A three-helix minibinder against 6-O-methylguanine-DNA methyltransferase

What is the target, and how does the starting design sit on it? The target is 6-O-methylguanine-DNA methyltransferase from Saccharomycetales, a protein that repairs alkylated guanine in DNA.

Target sequence: MPSQESQAFYIAVYELCQTIPTGRVTTYGHIALLAGAPANSRQVGTALKTLTTNPNHEFNTSNVPWWRVISSQGKVSLRGKDEMRQQQEKLEQEGVEVTQNGLDKYNIKLSEFGWFEGDEE

The binder is a minibinder of 93 residues.

Starting design: MPDFDFEGFRRDMIRRIDDLKDGFFAIEEPTAEDLAELDAIIDEYLAELEAALARLKAEGADDDDIDDVYDMVGHLEYYRRRYRRRYRRYRRR

The predicted pose of the binder on its target:
């Protein structure tokens, strides 16, 4: 069971993910920064991996756009072959170009599709 | 070449970036001098990060370490953009 601090962090991550515009991507590091925990990019990845598929939960794989979060090198997250395929499919449906640069190596141009806003006035 | 203590470098840089952010964003009405000072310090930190990245790549470091460097670069650039917006807002008054 995650701690109370971890649960608060997970909720912050999920809510921040919900602010990423359709057709854009951001990084685990940027989400961590917006969540007030800039050193915790890996924990952002963990929070997204723990999303349930159960639609009765407030935050789930249908209502949190987990597919819009990638590495700061522009690499699609490795969550397993099925999930990586889902991420590629969802991004392409939104008009994000996903380039395959090798076996299980997928990249997105952050210069074109990156979103590094949030917390704006 | 001596072994690169990236974990030590990373901890130190994270602390320095947090201190920089807290110090400059505590200023309520930034001046042109504040902006210039922030820009200079960020440029210095970015140069250190560029050097660290080159060493990591030369040593064949894993993607996690390389991602950490790019994350810190992104955080510095985000704070620079935020601070410039604050300065422009007060200058336009």

Helix 3 of the binder does most of the work. Its acidic first half, D63 to D71, lies along the target's S41, R42, S72, Q73 and K75. Further along, H75, Y78 and Y79 cover a greasier patch around the target's G29, H30, L33 and P38, and the arginines R81 and R85 reach the target's F116 and E117. Helix 1 adds a smaller contact through R10 and I14 at the target's A39. Helix 2 stays away from the surface. All structures and binding effects here are computed, and none has been measured.

1. Does D64 on helix 3 need its charge? The mutation is D64L. D64 forms a salt bridge with the target's R42, packs against it, and hydrogen-bonds to it through its own backbone. The change is predicted to be harmless, with affinity about level, and the working design stays as it was. L64 keeps the backbone hydrogen bond and the packing but loses the salt bridge. Probably the retained contacts make up for the missing charge pair.

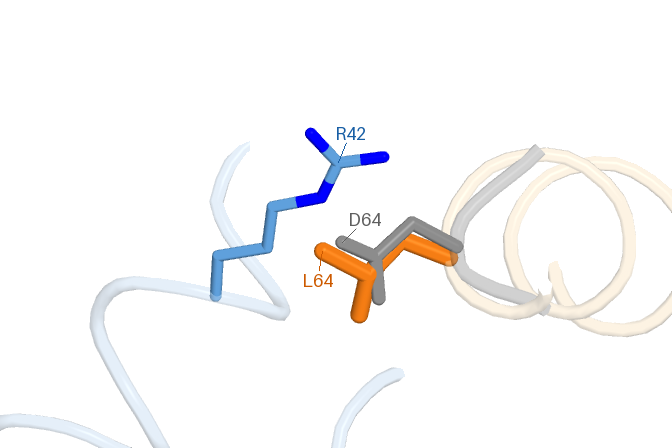
Close-up of D64L beside the target's R42, with the old side chain in gray, the new one in orange and the target's residues in blue. Here and below, any dashes link polar atoms that lie close in one sampled model; the description keeps to bonds found in a majority of the models.

2. Can a large aromatic ring replace D67, in the middle of helix 3? The mutation is D67Y. D67 hydrogen-bonds to the target's S72 and Q73 with its side chain, to S72 again with its backbone, and rests against Q73. The swap is computed to be strongly unfavorable, and it is dropped. The model finds no reliable placement for Y67, so its contacts can't be read. Tyrosine is much bulkier than aspartate and lacks its charge, which may be why it doesn't suit this spot.

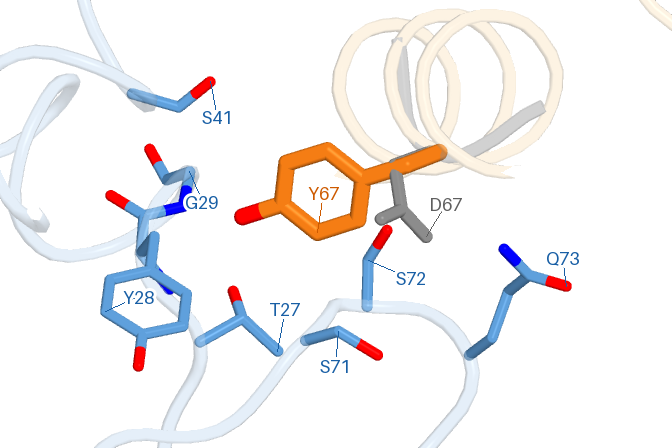
Close-up of D67Y, laid onto the earlier design's pose, near the target's S41, S71, S72 and Q73.

3. What do two small changes away from the acidic stretch do? The mutations are I14L + I41T. I14, on helix 1, packs on the target's A39, while I41, on helix 2, has no steady contact with the target. Predicted affinity increases, and both mutations enter the working design. L14 still packs on A39 and T41 still touches nothing, so the contacts don't explain the gain, and the pair can't be credited separately.

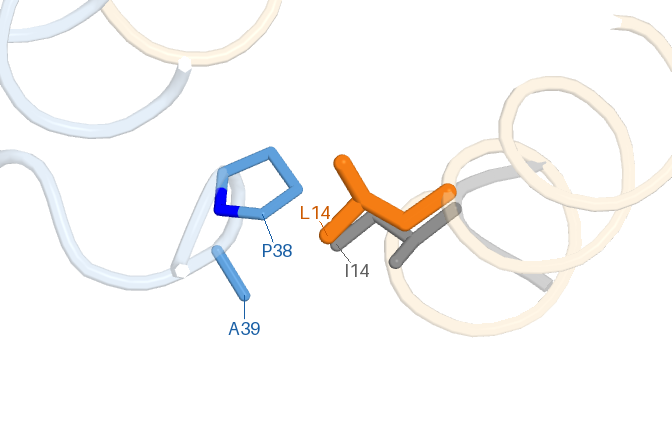
Close-up of I14L beside the target's P38 and A39.

4. What if D67 loses its side chain altogether? The mutation is D67G. In the working design, D67 hydrogen-bonds to the target's Q73 with its side chain and to S72 with its backbone, and packs on Q73. Removing the side chain is predicted to diminish binding severely, so the working design keeps D67. No trustworthy pose emerges for G67. Glycine can offer neither the side-chain hydrogen bond nor the packing, and it also tends to loosen a helix.

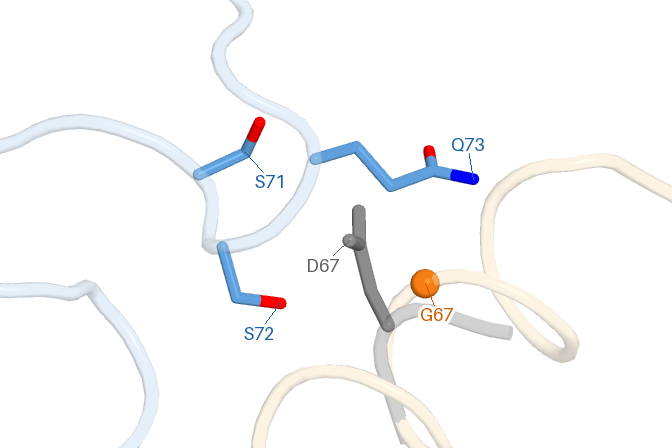
Close-up of D67G near the target's S71, S72 and Q73.

5. How much do Y79 and R81, near the far end of helix 3, matter? The mutations are Y79H + R81L. Y79 packs on the target's L33, and the side chain of R81 hydrogen-bonds to the backbone of F116. Together the changes are predicted to be harmful, and neither is kept. H79 now only grazes L33, and L81 has just a faint contact with E117. Leucine can't replace arginine's hydrogen bond, and histidine is a smaller ring than tyrosine, but the pair doesn't show which loss counts more.

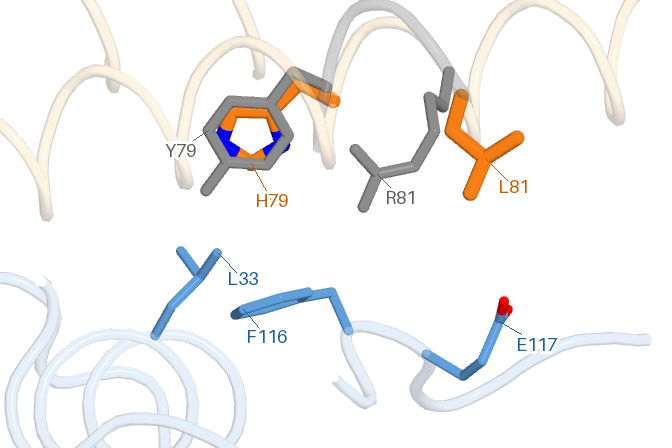
Close-up of Y79H and R81L near the target's L33, F116 and E117.

6. Can the acidic stretch give up two of its charges? The mutations are D63L + D67T. D63, at the start of the stretch, forms a salt bridge with the target's K75, while D67 holds S72 and Q73. The design is computed to be far less favorable, and the working design is unchanged. Neither new residue is placed with confidence. Both mutations remove a negative charge, one of them facing a lysine, which fits the loss without dividing the blame.

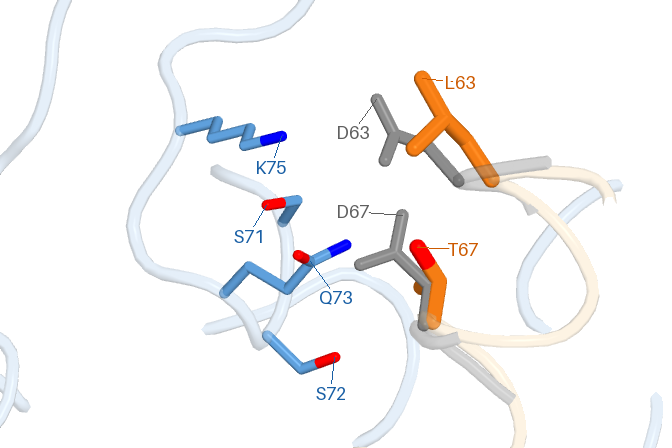
Close-up of D63L and D67T, laid onto the earlier design's pose, near the target's S71, S72, Q73 and K75.

7. Will a longer, uncharged side chain do at D71? The mutations are D71Q + R86H. D71, midway along helix 3, packs on the target's G29 and hydrogen-bonds to S41 and S72. R86, near the end of the helix, makes only a fleeting contact with E121. Predicted affinity decreases sharply, and both mutations are set aside. Q71 keeps G29 and S41 but loses S72, and H86 touches nothing steadily. Nearby, D67 no longer packs on Q73. Glutamine's extra length may fit less well between the two serines, though R86H changes at the same time.

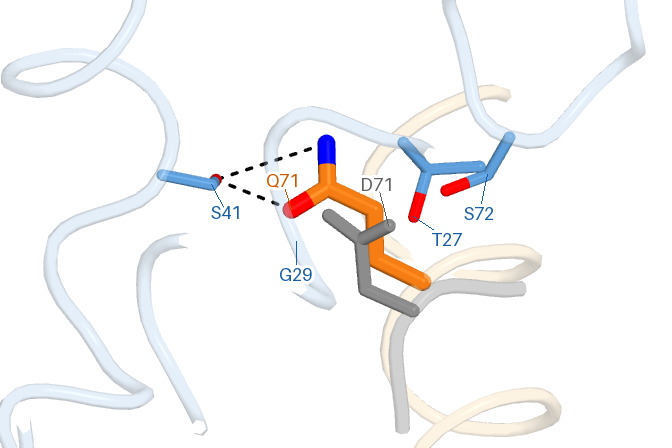
Close-up of D71Q near the target's T27, G29, S41 and S72.

8. What about D67 and H75 changed together? The mutations are D67T + H75V. D67 has its usual contacts with S72 and Q73. H75, one turn past D71, hydrogen-bonds through its side chain to the backbone of the target's G29 and packs on L33 and P38. The pair is predicted to be very harmful, and the working design stands. The model is unsure where either new residue goes. Valine can't form the side-chain hydrogen bond that histidine makes, and threonine lacks the charge of aspartate, so either could contribute.

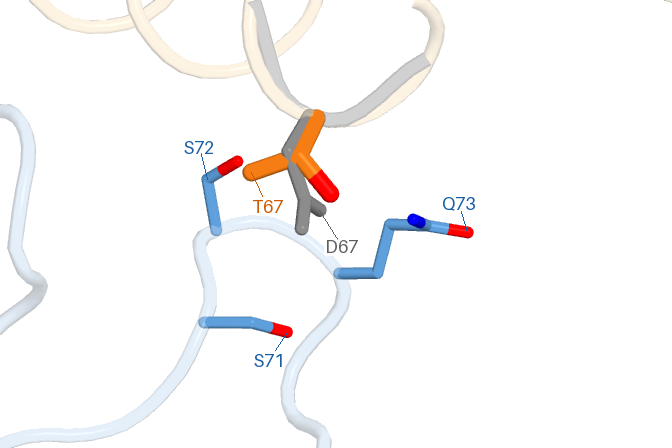
Close-up of D67T, laid onto the earlier design's pose, near the target's S71, S72 and Q73.

9. Do larger or greasier residues suit D64 and D71? The mutations are D64Y + D71V. D64 pairs with the target's R42, and D71 hydrogen-bonds to S41 and S72 while packing on G29. This too is computed to be heavily unfavorable, and nothing is carried forward. Y64 actually gains contacts, reaching the target's L78 while staying on R42. V71 touches G29 and S41 but makes no hydrogen bond. Valine's lack of polarity beside two serines is a plausible cause, though not an isolated one.

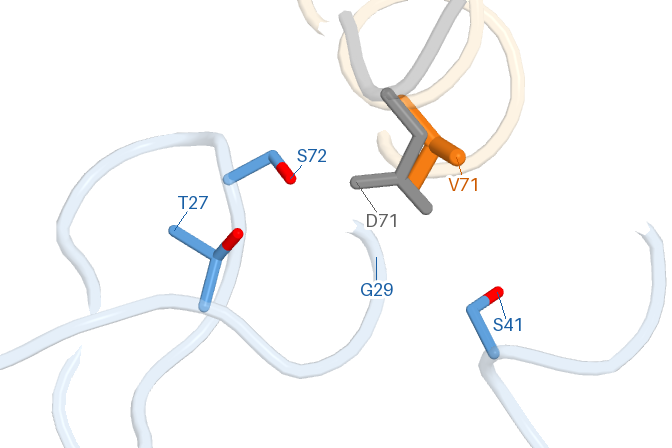
Close-up of D71V near the target's T27, G29, S41 and S72.

10. Are the polar ends of R10 and Y70 needed? The mutations are R10H + Y70F. On helix 1, the side chain of R10 hydrogen-bonds to the backbone of the target's A39 but sits near the like charge of R42. On helix 3, Y70 packs on S72 and Q73. Predicted affinity barely moves, so the mutations count as harmless and the working design remains. H10 loses its contacts, while F70 packs just as Y70 did. The aromatic ring seems to be the part of Y70 in use.

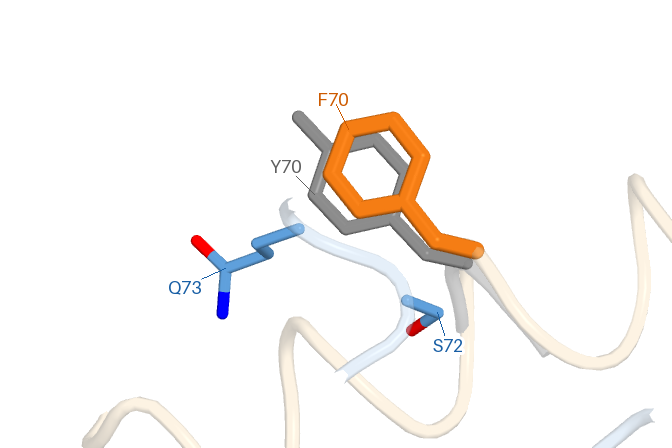
Close-up of Y70F beside the target's S72 and Q73.

11. What follows when D64 and Y79 both lose polar groups? The mutations are D64L + Y79F. D64 holds the target's R42 by charge, packing and a backbone hydrogen bond, and Y79 packs on L33. The combination is predicted to diminish binding by a wide margin, and it is not adopted. Neither residue gets a dependable pose. D64L alone looked harmless in the starting design, so suspicion leans toward Y79F or the combination. Yet phenylalanine should still pack on a leucine, and the contacts leave the drop unexplained.

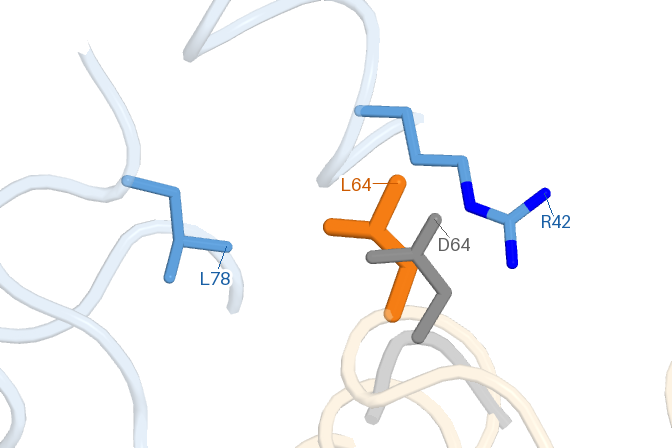
Close-up of D64L near the target's R42 and L78.

12. Can D63 and D68 do without their charges? The mutations are D63L + D68S. Both residues are on helix 3, where D63 forms a salt bridge with the target's K75 and D68 another with R42. The effect is computed to be very unfavorable, and the working design keeps both acids. The new side chains can't be placed reliably. Two attractions between opposite charges disappear at once, a reasonable explanation that doesn't separate the two.

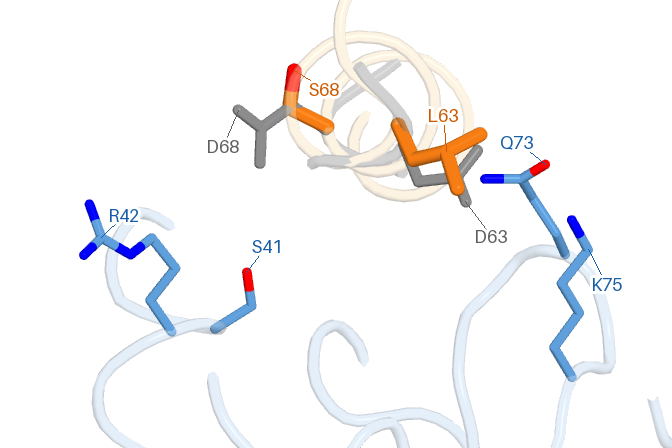
Close-up of D63L and D68S near the target's S41, R42, Q73 and K75.

13. Is D71 replaceable by a greasy side chain on its own? The mutation is D71L. D71 packs on the target's G29 and hydrogen-bonds to both S41 and S72. Alone, this single change is predicted to be severely harmful, and D71 stays. L71 has no confident position. Leucine is bulkier than aspartate and can't hydrogen-bond to the serines, which likely makes it a poor match.

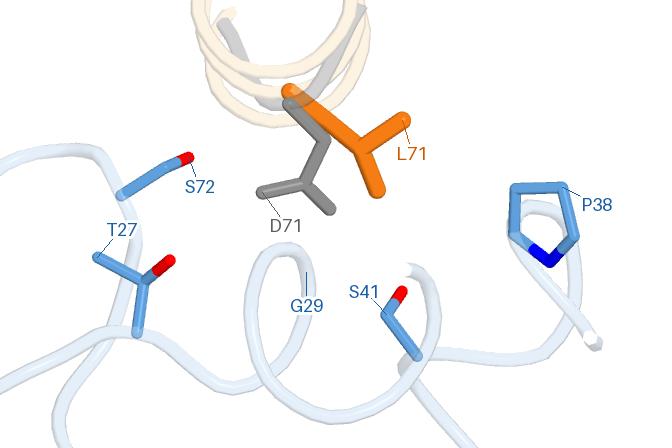
Close-up of D71L near the target's T27, G29, P38, S41 and S72.

14. What if H75 becomes a purely greasy ring? The mutation is H75F. H75 hydrogen-bonds to the backbone of the target's G29 and packs on L33 and P38. The change is predicted to boost binding, and F75 joins the working design. F75 packs on G29, L33 and P38, giving up the hydrogen bond, while D71 loses its bond to S41. A nonpolar ring probably suits this patch better than a polar one.

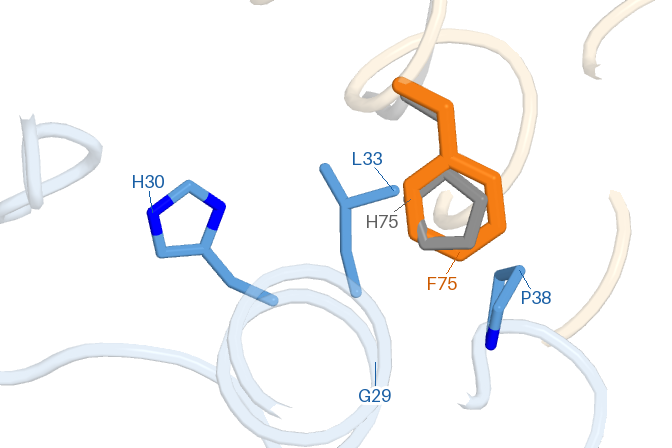
Close-up of H75F near the target's G29, H30, L33 and P38.

15. Does a longer acid work at D63, with a small acid at Y70? The mutations are D63E + Y70D. D63 forms a salt bridge with the target's K75 and a backbone hydrogen bond to Q73, and Y70 packs on S72 and Q73. Predicted affinity falls steeply, and the working design is kept. E63 retains the salt bridge but not the backbone bond, and D70 scarcely meets S72 or Q73. D67 and D71 lose contacts too. The missing aromatic ring is a likely factor, though D63E may share the blame.

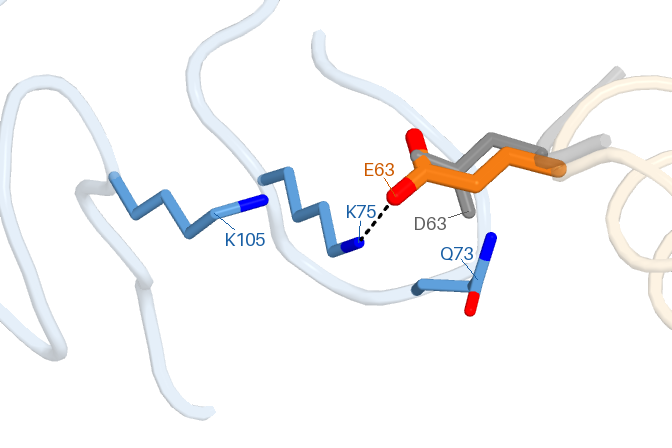
Close-up of D63E near the target's Q73, K75 and K105.

16. Can residues that touch nothing still matter? The mutations are D18G + R86L. D18 is on helix 1 and R86 near the end of helix 3, and neither has a steady contact with the target. Together they are predicted to be helpful, and both are carried forward. G18 and L86 also touch nothing. Instead, the side chain of Y78 gains a hydrogen bond to the backbone of the target's G118, and Y79 now packs on and hydrogen-bonds to E120. Any effect must be indirect, and the contacts don't show how it arises.

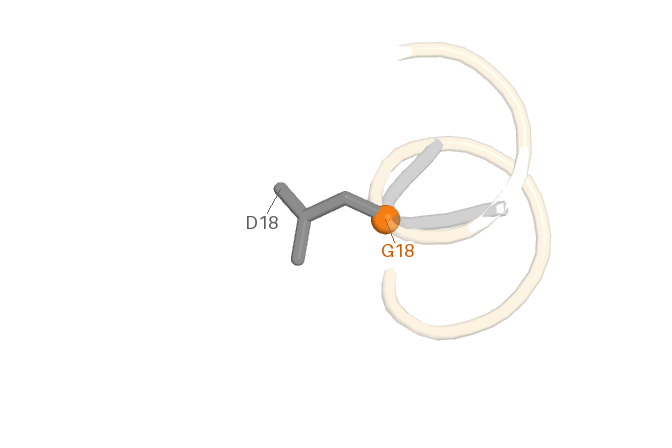
Close-up of D18G, with no target residue near enough to be drawn.

17. Would a polar side chain serve at position 75 after all? The mutations are D34S + F75Q. D34, on helix 2, has no steady contact, while F75 packs on the target's G29, L33 and P38. The pair is computed to be far worse, and neither mutation is taken up. Q75 packs only on L33 and hydrogen-bonds to the backbone of P38, and the new contacts of Y78 and Y79 with G118 and E120 vanish. Losing a ring from a greasy patch is the likelier cause, since S34 touches nothing.

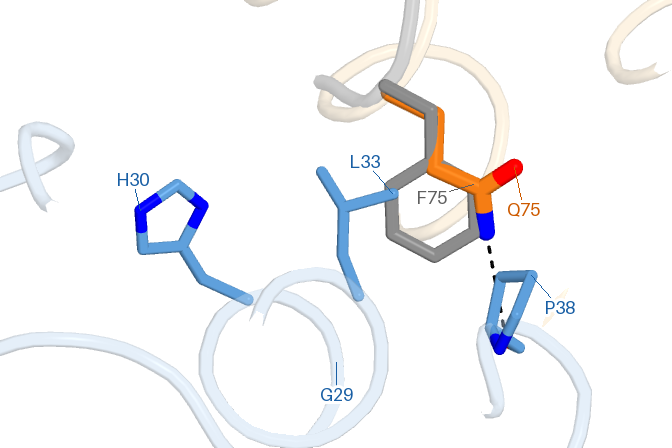
Close-up of F75Q near the target's G29, H30, L33 and P38.

Which design comes out best? It is the one carrying I14L + D18G + I41T + H75F + R86L, and its predicted affinity is far above that of the starting design.

Final design: MPDFDFEGFRRDMLRRIGDLKDGFFAIEEPTAEDLAELDATIDEYLAELEAALARLKAEGADDDDIDDVYDMVGFLEYYRRRYRRLYRRYRRR

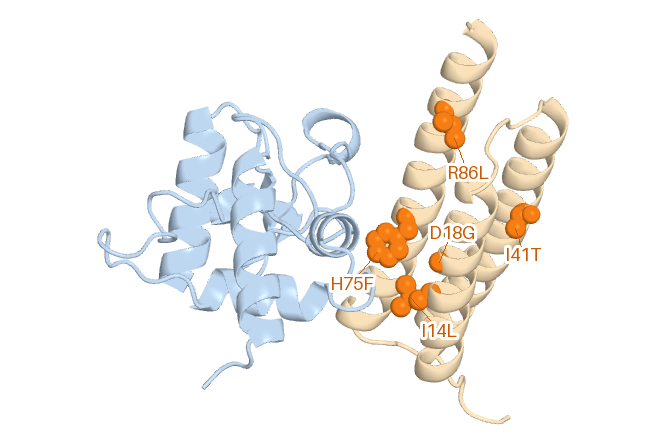
The whole final complex, with the target in pale blue, the binder in pale orange and the side chains that differ from the start shown as orange spheres.

What does this target want from a binder? The predictions favor an acidic stretch on helix 3 facing the target's S41, R42, S72, Q73 and K75. D67 and D71 are the firmest requirements: every replacement tried was strongly harmful, including D67Y, D67G and D71L on their own. A short, acidic side chain is favored at both, and bulky, greasy or missing ones are best avoided. D63 and D68 are probably worth keeping opposite K75 and R42, though they were changed only in company. D64 is more forgiving, since leucine alone was harmless there.

Next to this stretch, position 70 favors an aromatic ring, with or without its hydroxyl. Position 75 favors phenylalanine against G29, L33 and P38, while valine and glutamine fared badly, each alongside another mutation. Y79 seems best left as tyrosine, and R81 may be worth keeping for its bond to F116, but neither was tested alone. On helix 1, leucine at position 14 is compatible with A39, and R10 appears dispensable. Finally, changes away from the interface can accompany gains, as D18G + R86L did, for reasons the contacts don't reveal.